Biochemist: The target is a DUF2693 domain-containing protein from Butyricimonas, possibly just one domain of it: MKALTINTNNIIMNTVKCVHNNMDIATAMRKGLMLEILKKRMMRGEVVRFCYQKLNSSIRFAVGTLQAEAVQSKITGNGLSKRYFNMFVYIDLQKMAWRGFKPEKLIGIID

The starting nanobody, numbered sequentially along its chain, is: QVQLVESGGGSVQAGGSLRLSCAASGVTDNIVRMGWFRQAPGKQREFVAAIGWDDDKTYYADSVKGRFTITRDNAKNTMYLQMDSLKPEDTAVYYCNADRLNDDDLFRFYWGQGTQVTVSS

Predicted complex (target, then binder):
């Protein structure tokens, strides 16, 4: 496995987003790190399996990435990953579309 | 299935003020961001301002910073753009837009029909 370049400022930002949603600091810090890991793996082209709670409270088991050259030209919404302060955005390979979820709702990385 | 209705446009002398409103109706749950774009004759549509619907973050184009203020009233599903110190170059059709996540976590984008703002020198 290749080493990831983890950005401490991003971890702090992610943690603050989680604390603003009535989450204790220890849980928020763990999610903050998880979010940074997820983003960095996806940005380098990995396809990651993970799960989160949707806005309607149900759970999504997702398979996604942020780098999918063969797919990005065929789907709308390119650039969405940078549009929102409080949203994690990714390319869902099962749907072939951009999806998003609230960062504090990330449950875990499966692999 | 989201309808956006702009209001508050009109004509004003340079240095004057206008306040635009954009009311969202229909399936408005899970709106995540609303914003304003404008298009002057013969120009491309350009970003003006945006506001996150669940946070305190606002965004402004450099050309309007310090003169325009975007706010929201979530109880009324309405966004406002206060435009002060208006200049003739602010003359354009102003469009409201909204970004929404549907029940399948997919992004949907909605646009109003626009409201004319005219600033006379």
């Amino acid at each position: 496995m290749k080493a990831l370049t983890i950005n401490t400022n991003n971890i702090i930002m992610n943690t603050v987003k989680c604390v603003h949603n009535n989450m204790d600091i220890a849980t928020a810090m763990r999610k903050g790190l998880m979010l940074e890991i997820l983003k960095k793996r996806m940005m380098r082209g990995e396809v990651v399996r993970f799960c989160y709670q949707k806005l309607n409270s149900s759970i999504r088991f997702a398979v996604g990435t942020l780098q999918a050259e063969a797919v990005q030209s065929k789907i709308t919404g390119n650039g969405l990953s940078k549009r929102y302060f409080n949203m994690f955005v990714y390319i869902d390979l099962q749907k072939m579309a951009w999806r998003g979820f609230k960062p504090e709702k990330l449950i875990g990385i499966i692999d | 299935q989201v309808q956006l209705v702009e209001s508050g446009g009109g004509s004003v002398q340079a240095g004057g003020s206008l306040r635009l409103s954009c009311a969202a109706s229909g399936v408005t749950d899970n709106i995540v961001r609303m914003g304003w774009f404008r298009q002057a004759p013969g120009k491309q549509r350009e970003f003006v301002a945006a506001i996150g619907w669940d946070d305190d973050k606002t965004y402004y184009a450099d050309s309007v910073k310090g003169r325009f203020t975007i706010t929201r009233d979530n109880a009324k599903n309405t966004m406002y753009l206060q435009m002060d110190s208006l200049k003739p170059e602010d003359t354009a059709v102003y469009y409201c837009n909204a970004d929404r996540l549907n029940d399948d976590d997919l992004f949907r984008f909605y646009w109003g029909q626009g409201t004319q703002v005219t600033v006379s020198s």

Structural biologist: All the structures and binding outcomes here come from computation, not measurement.

Biochemist: The binder's Phe107, in CDR3, rests against target Leu80, Tyr84, Val89 and Trp98 through Gly100. Tell me whether p.Phe107Tyr affects binding.

Structural biologist: It seems to: predicted binding improves, and this becomes the baseline. The pose shifts. Tyr107 keeps target Val89, Trp98 and Arg99, adds Asn78, Gly79 and Met87, and forms a backbone hydrogen bond with Trp98. Binder Tyr59 also gains a hydrogen bond to target Asn86. The hydroxyl may favor a different seating of the ring.

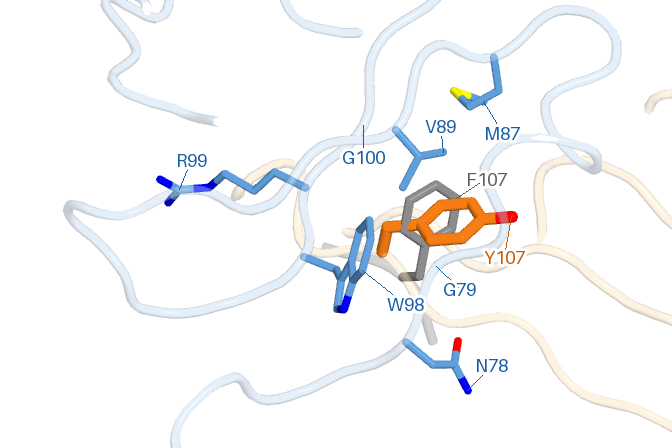
Replacement p.Phe107Tyr near target Met87, Val89 and Trp98, with the old side chain gray, the new one orange and target residues blue. The close-ups each come from a single predicted structure, whose polar contacts are dashed; the text follows the consensus of the predictions, so the two can differ.

Biochemist: Any binding benefit from p.Tyr107Gly, which removes that ring from target Met87, Val89 and Trp98?

Structural biologist: None. It's a large predicted liability, and no reliable pose emerges. Glycine probably leaves the hydrophobic patch uncovered and loosens the loop.

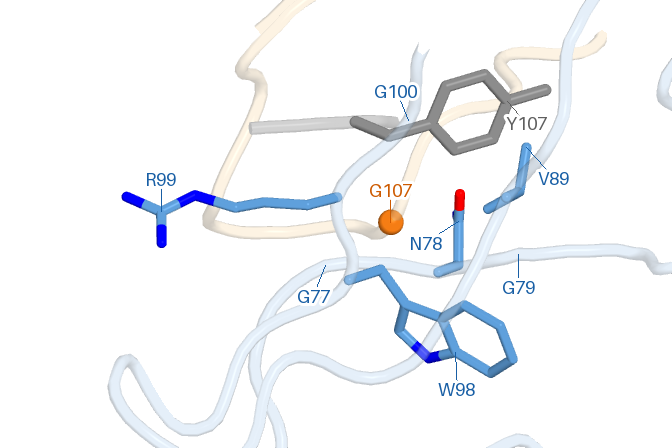
Replacement p.Tyr107Gly, overlaid on the earlier pose, near target Val89, Trp98 and Arg99.

Biochemist: Compare the baseline with a variant carrying p.Asp54Asn, p.Asp104Lys, p.Tyr107Ser and p.Phe109Trp. Binder Asp54, in CDR2, pairs with target Lys102, and Asp104 with Arg60, Lys95 and Arg99. Tyr107 covers the patch, and Phe109 contacts target Asn78 and Arg83. Which binds more tightly?

Structural biologist: The baseline is predicted to, by far. The variant cannot be placed confidently. Lost salt bridges, a lysine facing positive charges and the missing ring could all contribute.

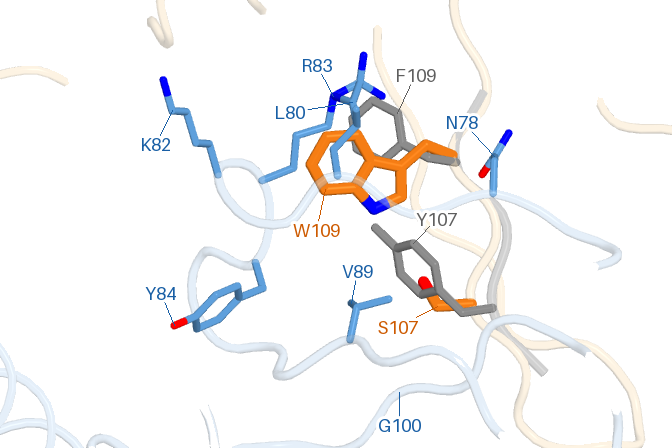
Replacements p.Tyr107Ser and p.Phe109Trp, overlaid on the earlier pose, near target Asn78, Arg83 and Val89.

Biochemist: Take p.Asp54Gln, p.Asp104Glu, p.Arg108Ile and p.Phe109Thr. The aspartates make those same salt bridges, while binder Arg108 lies against target Gly77, and Phe109 against Arg83. Does this set make the binder stick better?

Structural biologist: No, modelled binding is much worse, with no dependable pose. Glutamate keeps the charge at binder position 104 but lengthens its reach; I can't separate that from the other replacements.

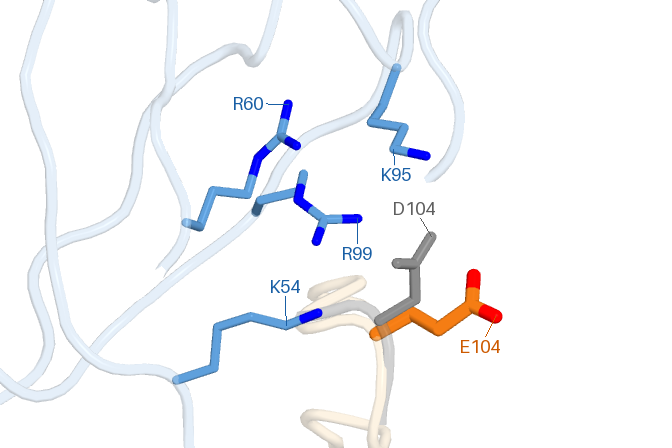
Replacement p.Asp104Glu near target Lys54, Arg60, Lys95 and Arg99.

Biochemist: Binder Leu106 leans on target Lys95 and Arg99. Does p.Leu106Glu make the binder stickier?

Structural biologist: No, about equally sticky in the prediction, so leucine stays. Glu106 forms a salt bridge with target Lys95 but gives up the Arg99 contact, perhaps an even trade.

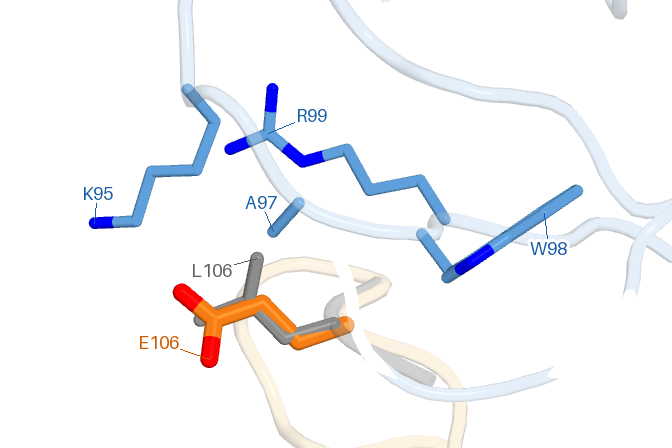
Replacement p.Leu106Glu near target Lys95 and Arg99.

Biochemist: Binder Arg33, in CDR1, hydrogen-bonds to the backbone of target Phe85, and Lys57 grazes target Asn21. Tyr107 and Phe109 still meet target Trp98 and Arg83, respectively. Tell me whether p.Arg33Tyr, p.Lys57Arg, p.Tyr107His and p.Phe109Trp together affect binding.

Structural biologist: They seem to: predicted binding weakens sharply, leaving the pose uncertain. Histidine may be too small and polar for the patch, though it isn't tested alone.

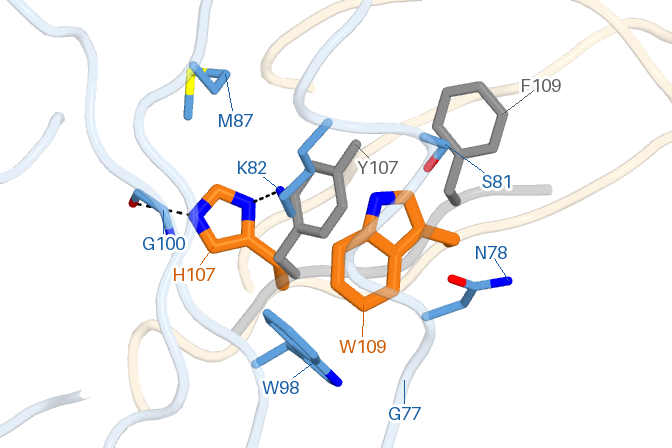
Replacements p.Tyr107His and p.Phe109Trp near target Asn78, Met87 and Trp98.

Biochemist: Any benefit from p.Lys57Ser, p.Leu106Ile, p.Tyr107Phe and p.Arg108Ser? The original residues touch target Asn21, Lys95, Trp98 and Gly77, respectively.

Structural biologist: None. The set is a predicted liability. Ile106 adds target Ala97, but Ser57 only brushes Asn86 and Ser108 makes no lasting contact. Phe107 lacks the backbone bond to target Trp98, and binder Leu101 loses target Met87 and Gly100. That fits the earlier preference for tyrosine without isolating it.

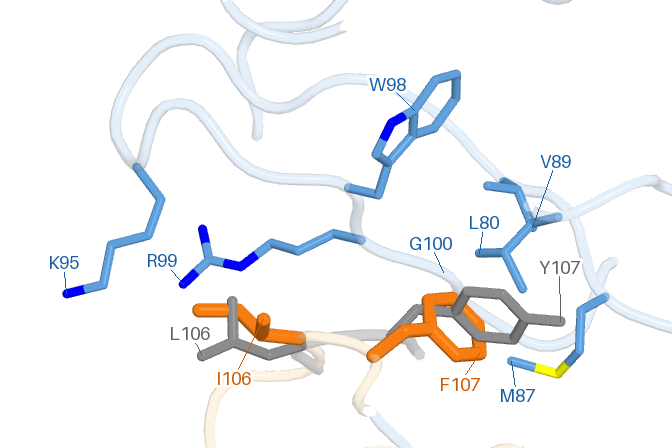
Replacements p.Tyr107Phe and p.Leu106Ile near target Val89, Lys95 and Trp98.

Biochemist: Now p.Arg33His, p.Asp54Glu, p.Asp99Glu and p.Arg108Tyr. Binder Arg33 contacts target Phe85, Asp54 pairs with Lys102, Arg108 touches Gly77, and Asp99 has no consistent partner. Which binds more tightly, variant or baseline?

Structural biologist: The variant, according to the prediction, and all four replacements enter the baseline. In a shifted pose, His33 sits against target Ser81 and Phe85, Glu54 keeps the Lys102 bridge, Glu99 skims Ser81, and Tyr108 has no steady partner. Binder Ala50 gains target Phe85, while Tyr59 trades target Asn86 for packing and a hydrogen bond with Tyr84. A better fit around those target rings may explain it, but no single replacement earns the credit.

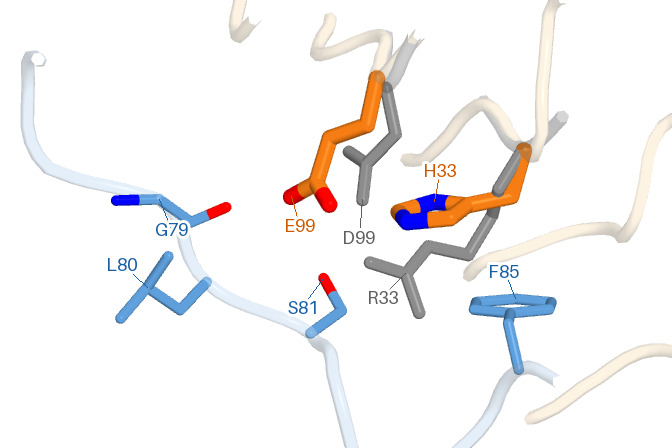
Replacements p.Arg33His and p.Asp99Glu near target Ser81 and Phe85, with the old binder overlaid on the new pose.

Biochemist: Binder Leu101, in CDR3, nestles against target Leu55, Met87 and Gly100. Does p.Leu101Asp help it stick?

Structural biologist: No, predicted binding is far worse, without a trustworthy pose. Burying a charge against these nonpolar side chains is probably costly.

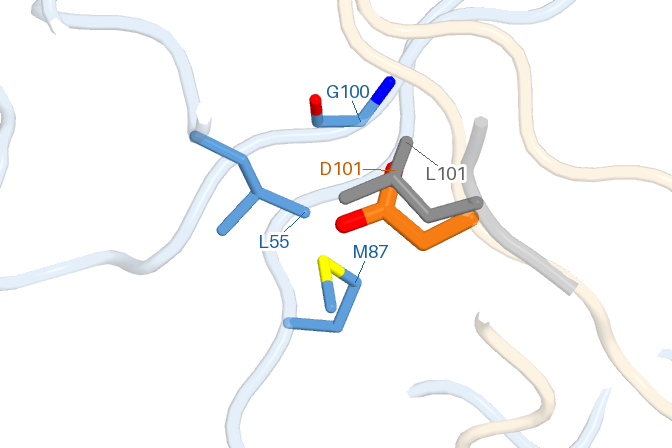
Replacement p.Leu101Asp, overlaid on the earlier pose, near target Leu55, Met87 and Gly100.

Biochemist: Binder Glu54 pairs with target Lys102, Tyr59 bonds to Tyr84, Glu99 skims Ser81, and Phe109 now rests on Trp98. Do p.Glu54Trp, p.Tyr59Phe, p.Glu99His and p.Phe109Tyr make the binder stickier?

Structural biologist: No, much less sticky as modelled, with no clear pose. The set removes two negative charges and the hydroxyl at binder position 59, any of which might matter.

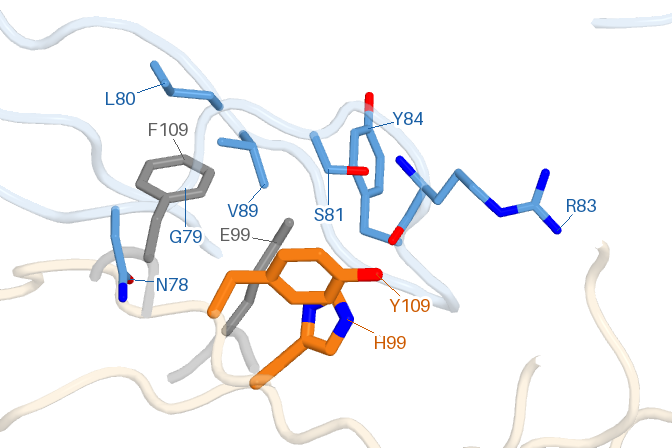
Replacements p.Phe109Tyr and p.Glu99His near target Asn78, Ser81 and Tyr84.

Biochemist: Back to binder Leu106, beside target Lys95 and Arg99. Tell me whether p.Leu106Lys affects binding.

Structural biologist: It seems to: predicted binding weakens greatly. Lys106 moves to target Thr76, making a hydrogen bond, and to Ala97. The pose shifts, and binder His33 and Ala50 lose target Phe85. Since glutamate is tolerated here, repulsion from the target's positive charges is a likely cause.

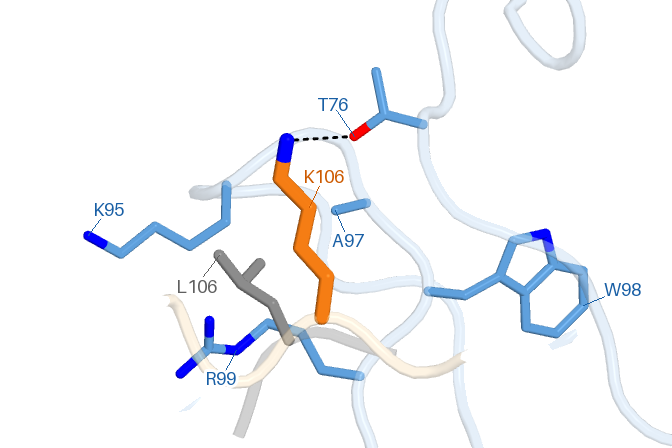
Replacement p.Leu106Lys near target Thr76, Lys95 and Arg99.

Biochemist: Binder Asp105 bridges to target Arg60 and Arg99, hydrogen-bonds to Tyr52, and pairs backbones with Gly100. Any benefit from p.Asp105Pro?

Structural biologist: None. It's a severe predicted liability, and no convincing pose remains. Proline lacks both the carboxylate and a backbone amide hydrogen, so it probably dismantles this network and may bend the loop.

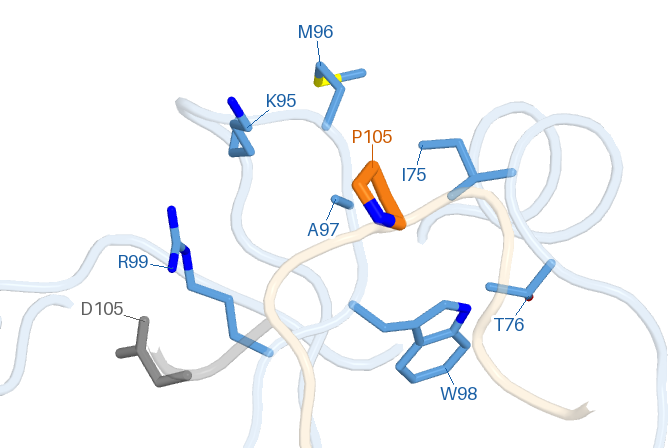
Replacement p.Asp105Pro, overlaid on the earlier pose, near target Lys95, Trp98 and Arg99.

Biochemist: Binder Glu99 makes only glancing contact with target Ser81. Which binds more tightly, the p.Glu99Ala variant or the baseline?

Structural biologist: The baseline, by a wide computed margin; the variant has no reliable placement. So faint a contact doesn't explain that. The acid might support CDR3's shape or complement the target's positive charge.

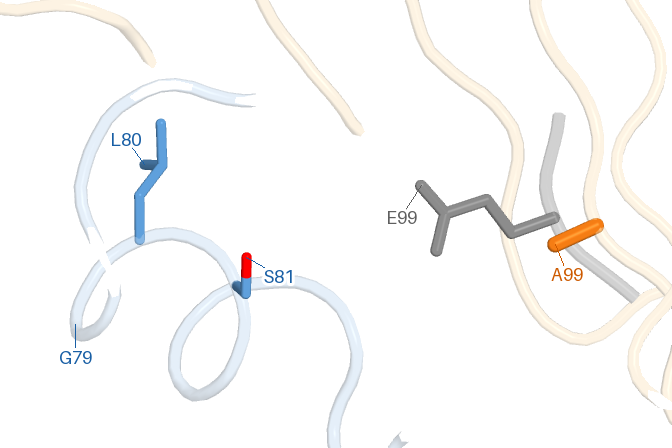
Replacement p.Glu99Ala near target Gly79, Leu80 and Ser81.

Biochemist: Does p.Leu101Ile, where leucine meets target Leu55, Met87 and Gly100, make the binder stick better?

Structural biologist: No, predicted binding stays roughly where it was, and the baseline keeps leucine. Ile101 touches the same residues, suggesting that nonpolar bulk of this size matters more than its branching.

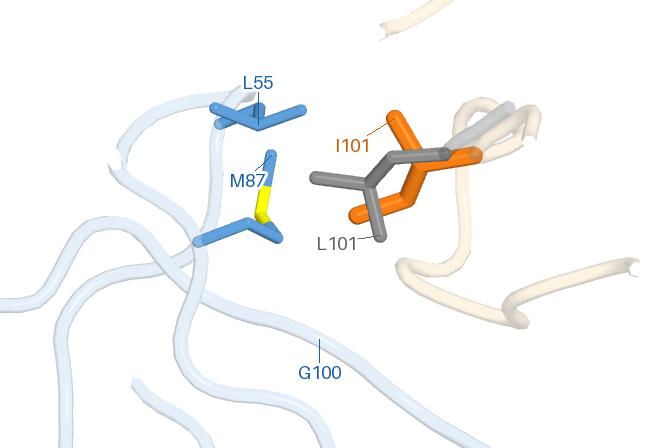
Replacement p.Leu101Ile near target Leu55, Met87 and Gly100.

Biochemist: Consider p.Glu54Phe, p.Leu101Trp, p.Asp104Asn and p.Tyr107Ile. Binder Glu54 pairs with target Lys102, and Asp104 now with Lys54 and Arg60, while Leu101 and Tyr107 share target Met87. Is this variant stickier?

Structural biologist: No, far less sticky in the model, with the pose unresolved. It removes salt bridges and reshapes two hydrophobic contacts at once, so the cause can't be singled out.

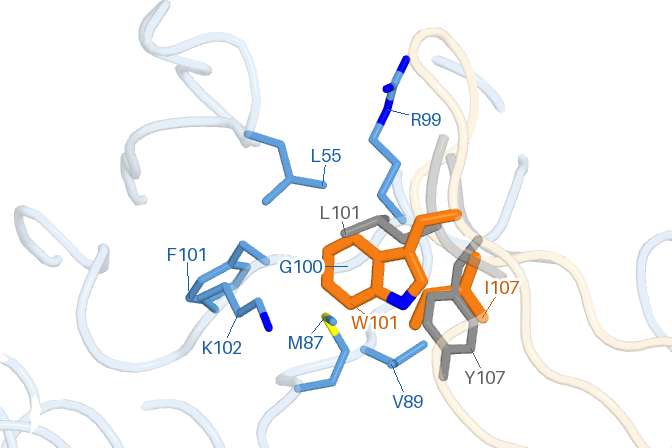
Replacements p.Tyr107Ile and p.Leu101Trp, overlaid on the earlier pose, near target Leu55, Met87 and Val89.

Biochemist: Binder Phe109 lies against target Trp98. Tell me whether p.Phe109Val affects binding.

Structural biologist: It seems to: predicted binding weakens. Val109 makes a backbone hydrogen bond to target Asn78 but loses Trp98. As the pose shifts, binder Tyr59 lets go of target Tyr84, and Asp104 of target Lys54. The larger ring may help hold the binder's orientation.

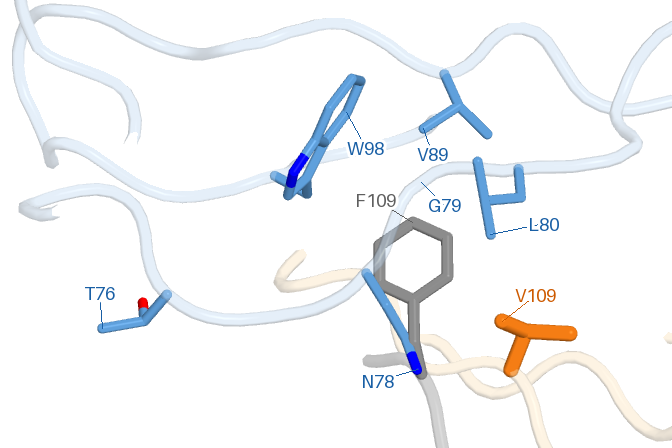
Replacement p.Phe109Val near target Asn78 and Trp98.

Biochemist: Any benefit from p.Ile51Leu, p.Glu54Asp, p.Tyr59Val and p.Leu101Ser? Binder Ile51 brushes target Phe85, Glu54 pairs with Lys102, Tyr59 covers Tyr84 and Phe85, and Leu101 meets Leu55 and Met87.

Structural biologist: None. They are a large predicted liability, with no credible pose. Aspartate at binder position 54 reaches target Lys102 in earlier designs, so I suspect the lost packing at 59 and 101, though neither replacement is isolated.

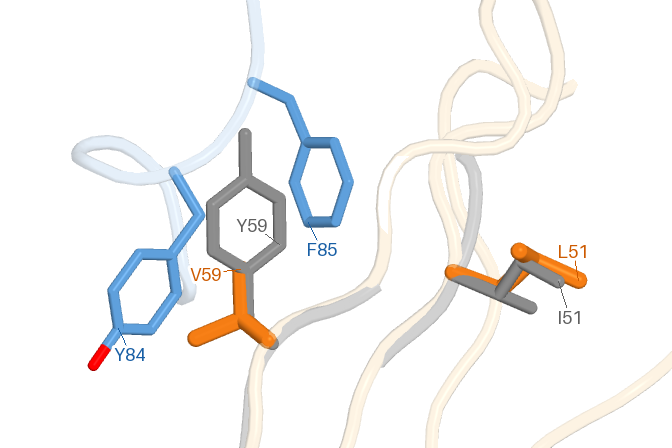
Replacements p.Tyr59Val and p.Ile51Leu, overlaid on the earlier pose, near target Tyr84 and Phe85.

Biochemist: Which design comes out best overall?

Structural biologist: The one carrying p.Arg33His, p.Asp54Glu, p.Asp99Glu, p.Phe107Tyr and p.Arg108Tyr. It is predicted to bind better than the start, with moderate confidence in its interface.

Its sequence is: QVQLVESGGGSVQAGGSLRLSCAASGVTDNIVHMGWFRQAPGKQREFVAAIGWEDDKTYYADSVKGRFTITRDNAKNTMYLQMDSLKPEDTAVYYCNAERLNDDDLYYFYWGQGTQVTVSS

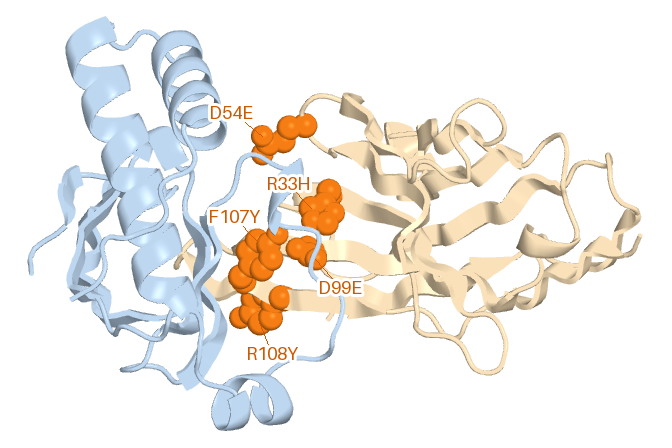
The whole final complex, with the target pale blue, the binder pale orange and side chains that differ from the start as orange spheres.

Biochemist: What does this target want from a binder?

Structural biologist: The predictions favor a CDR3 that combines hydrophobic packing with negative charge. That means tyrosine at binder position 107 over target Met87, Val89 and Trp98, leucine or isoleucine at 101 against target Leu55 and Met87, and phenylalanine at 109 beside target Trp98. Binder Asp104 and Asp105 engage target Lys54, Arg60 and Arg99, while position 106 accepts leucine or glutamate. Glu99 is worth keeping, although its role is unclear.

Outside CDR3, the favored design has an acid at binder position 54 for target Lys102, with His33 and Tyr59 around target Phe85, but these are only tested in combinations. The predictions argue against stripping the rings from binder positions 107 or 109, or placing aspartate at 101, proline at 105, alanine at 99 or lysine at 106.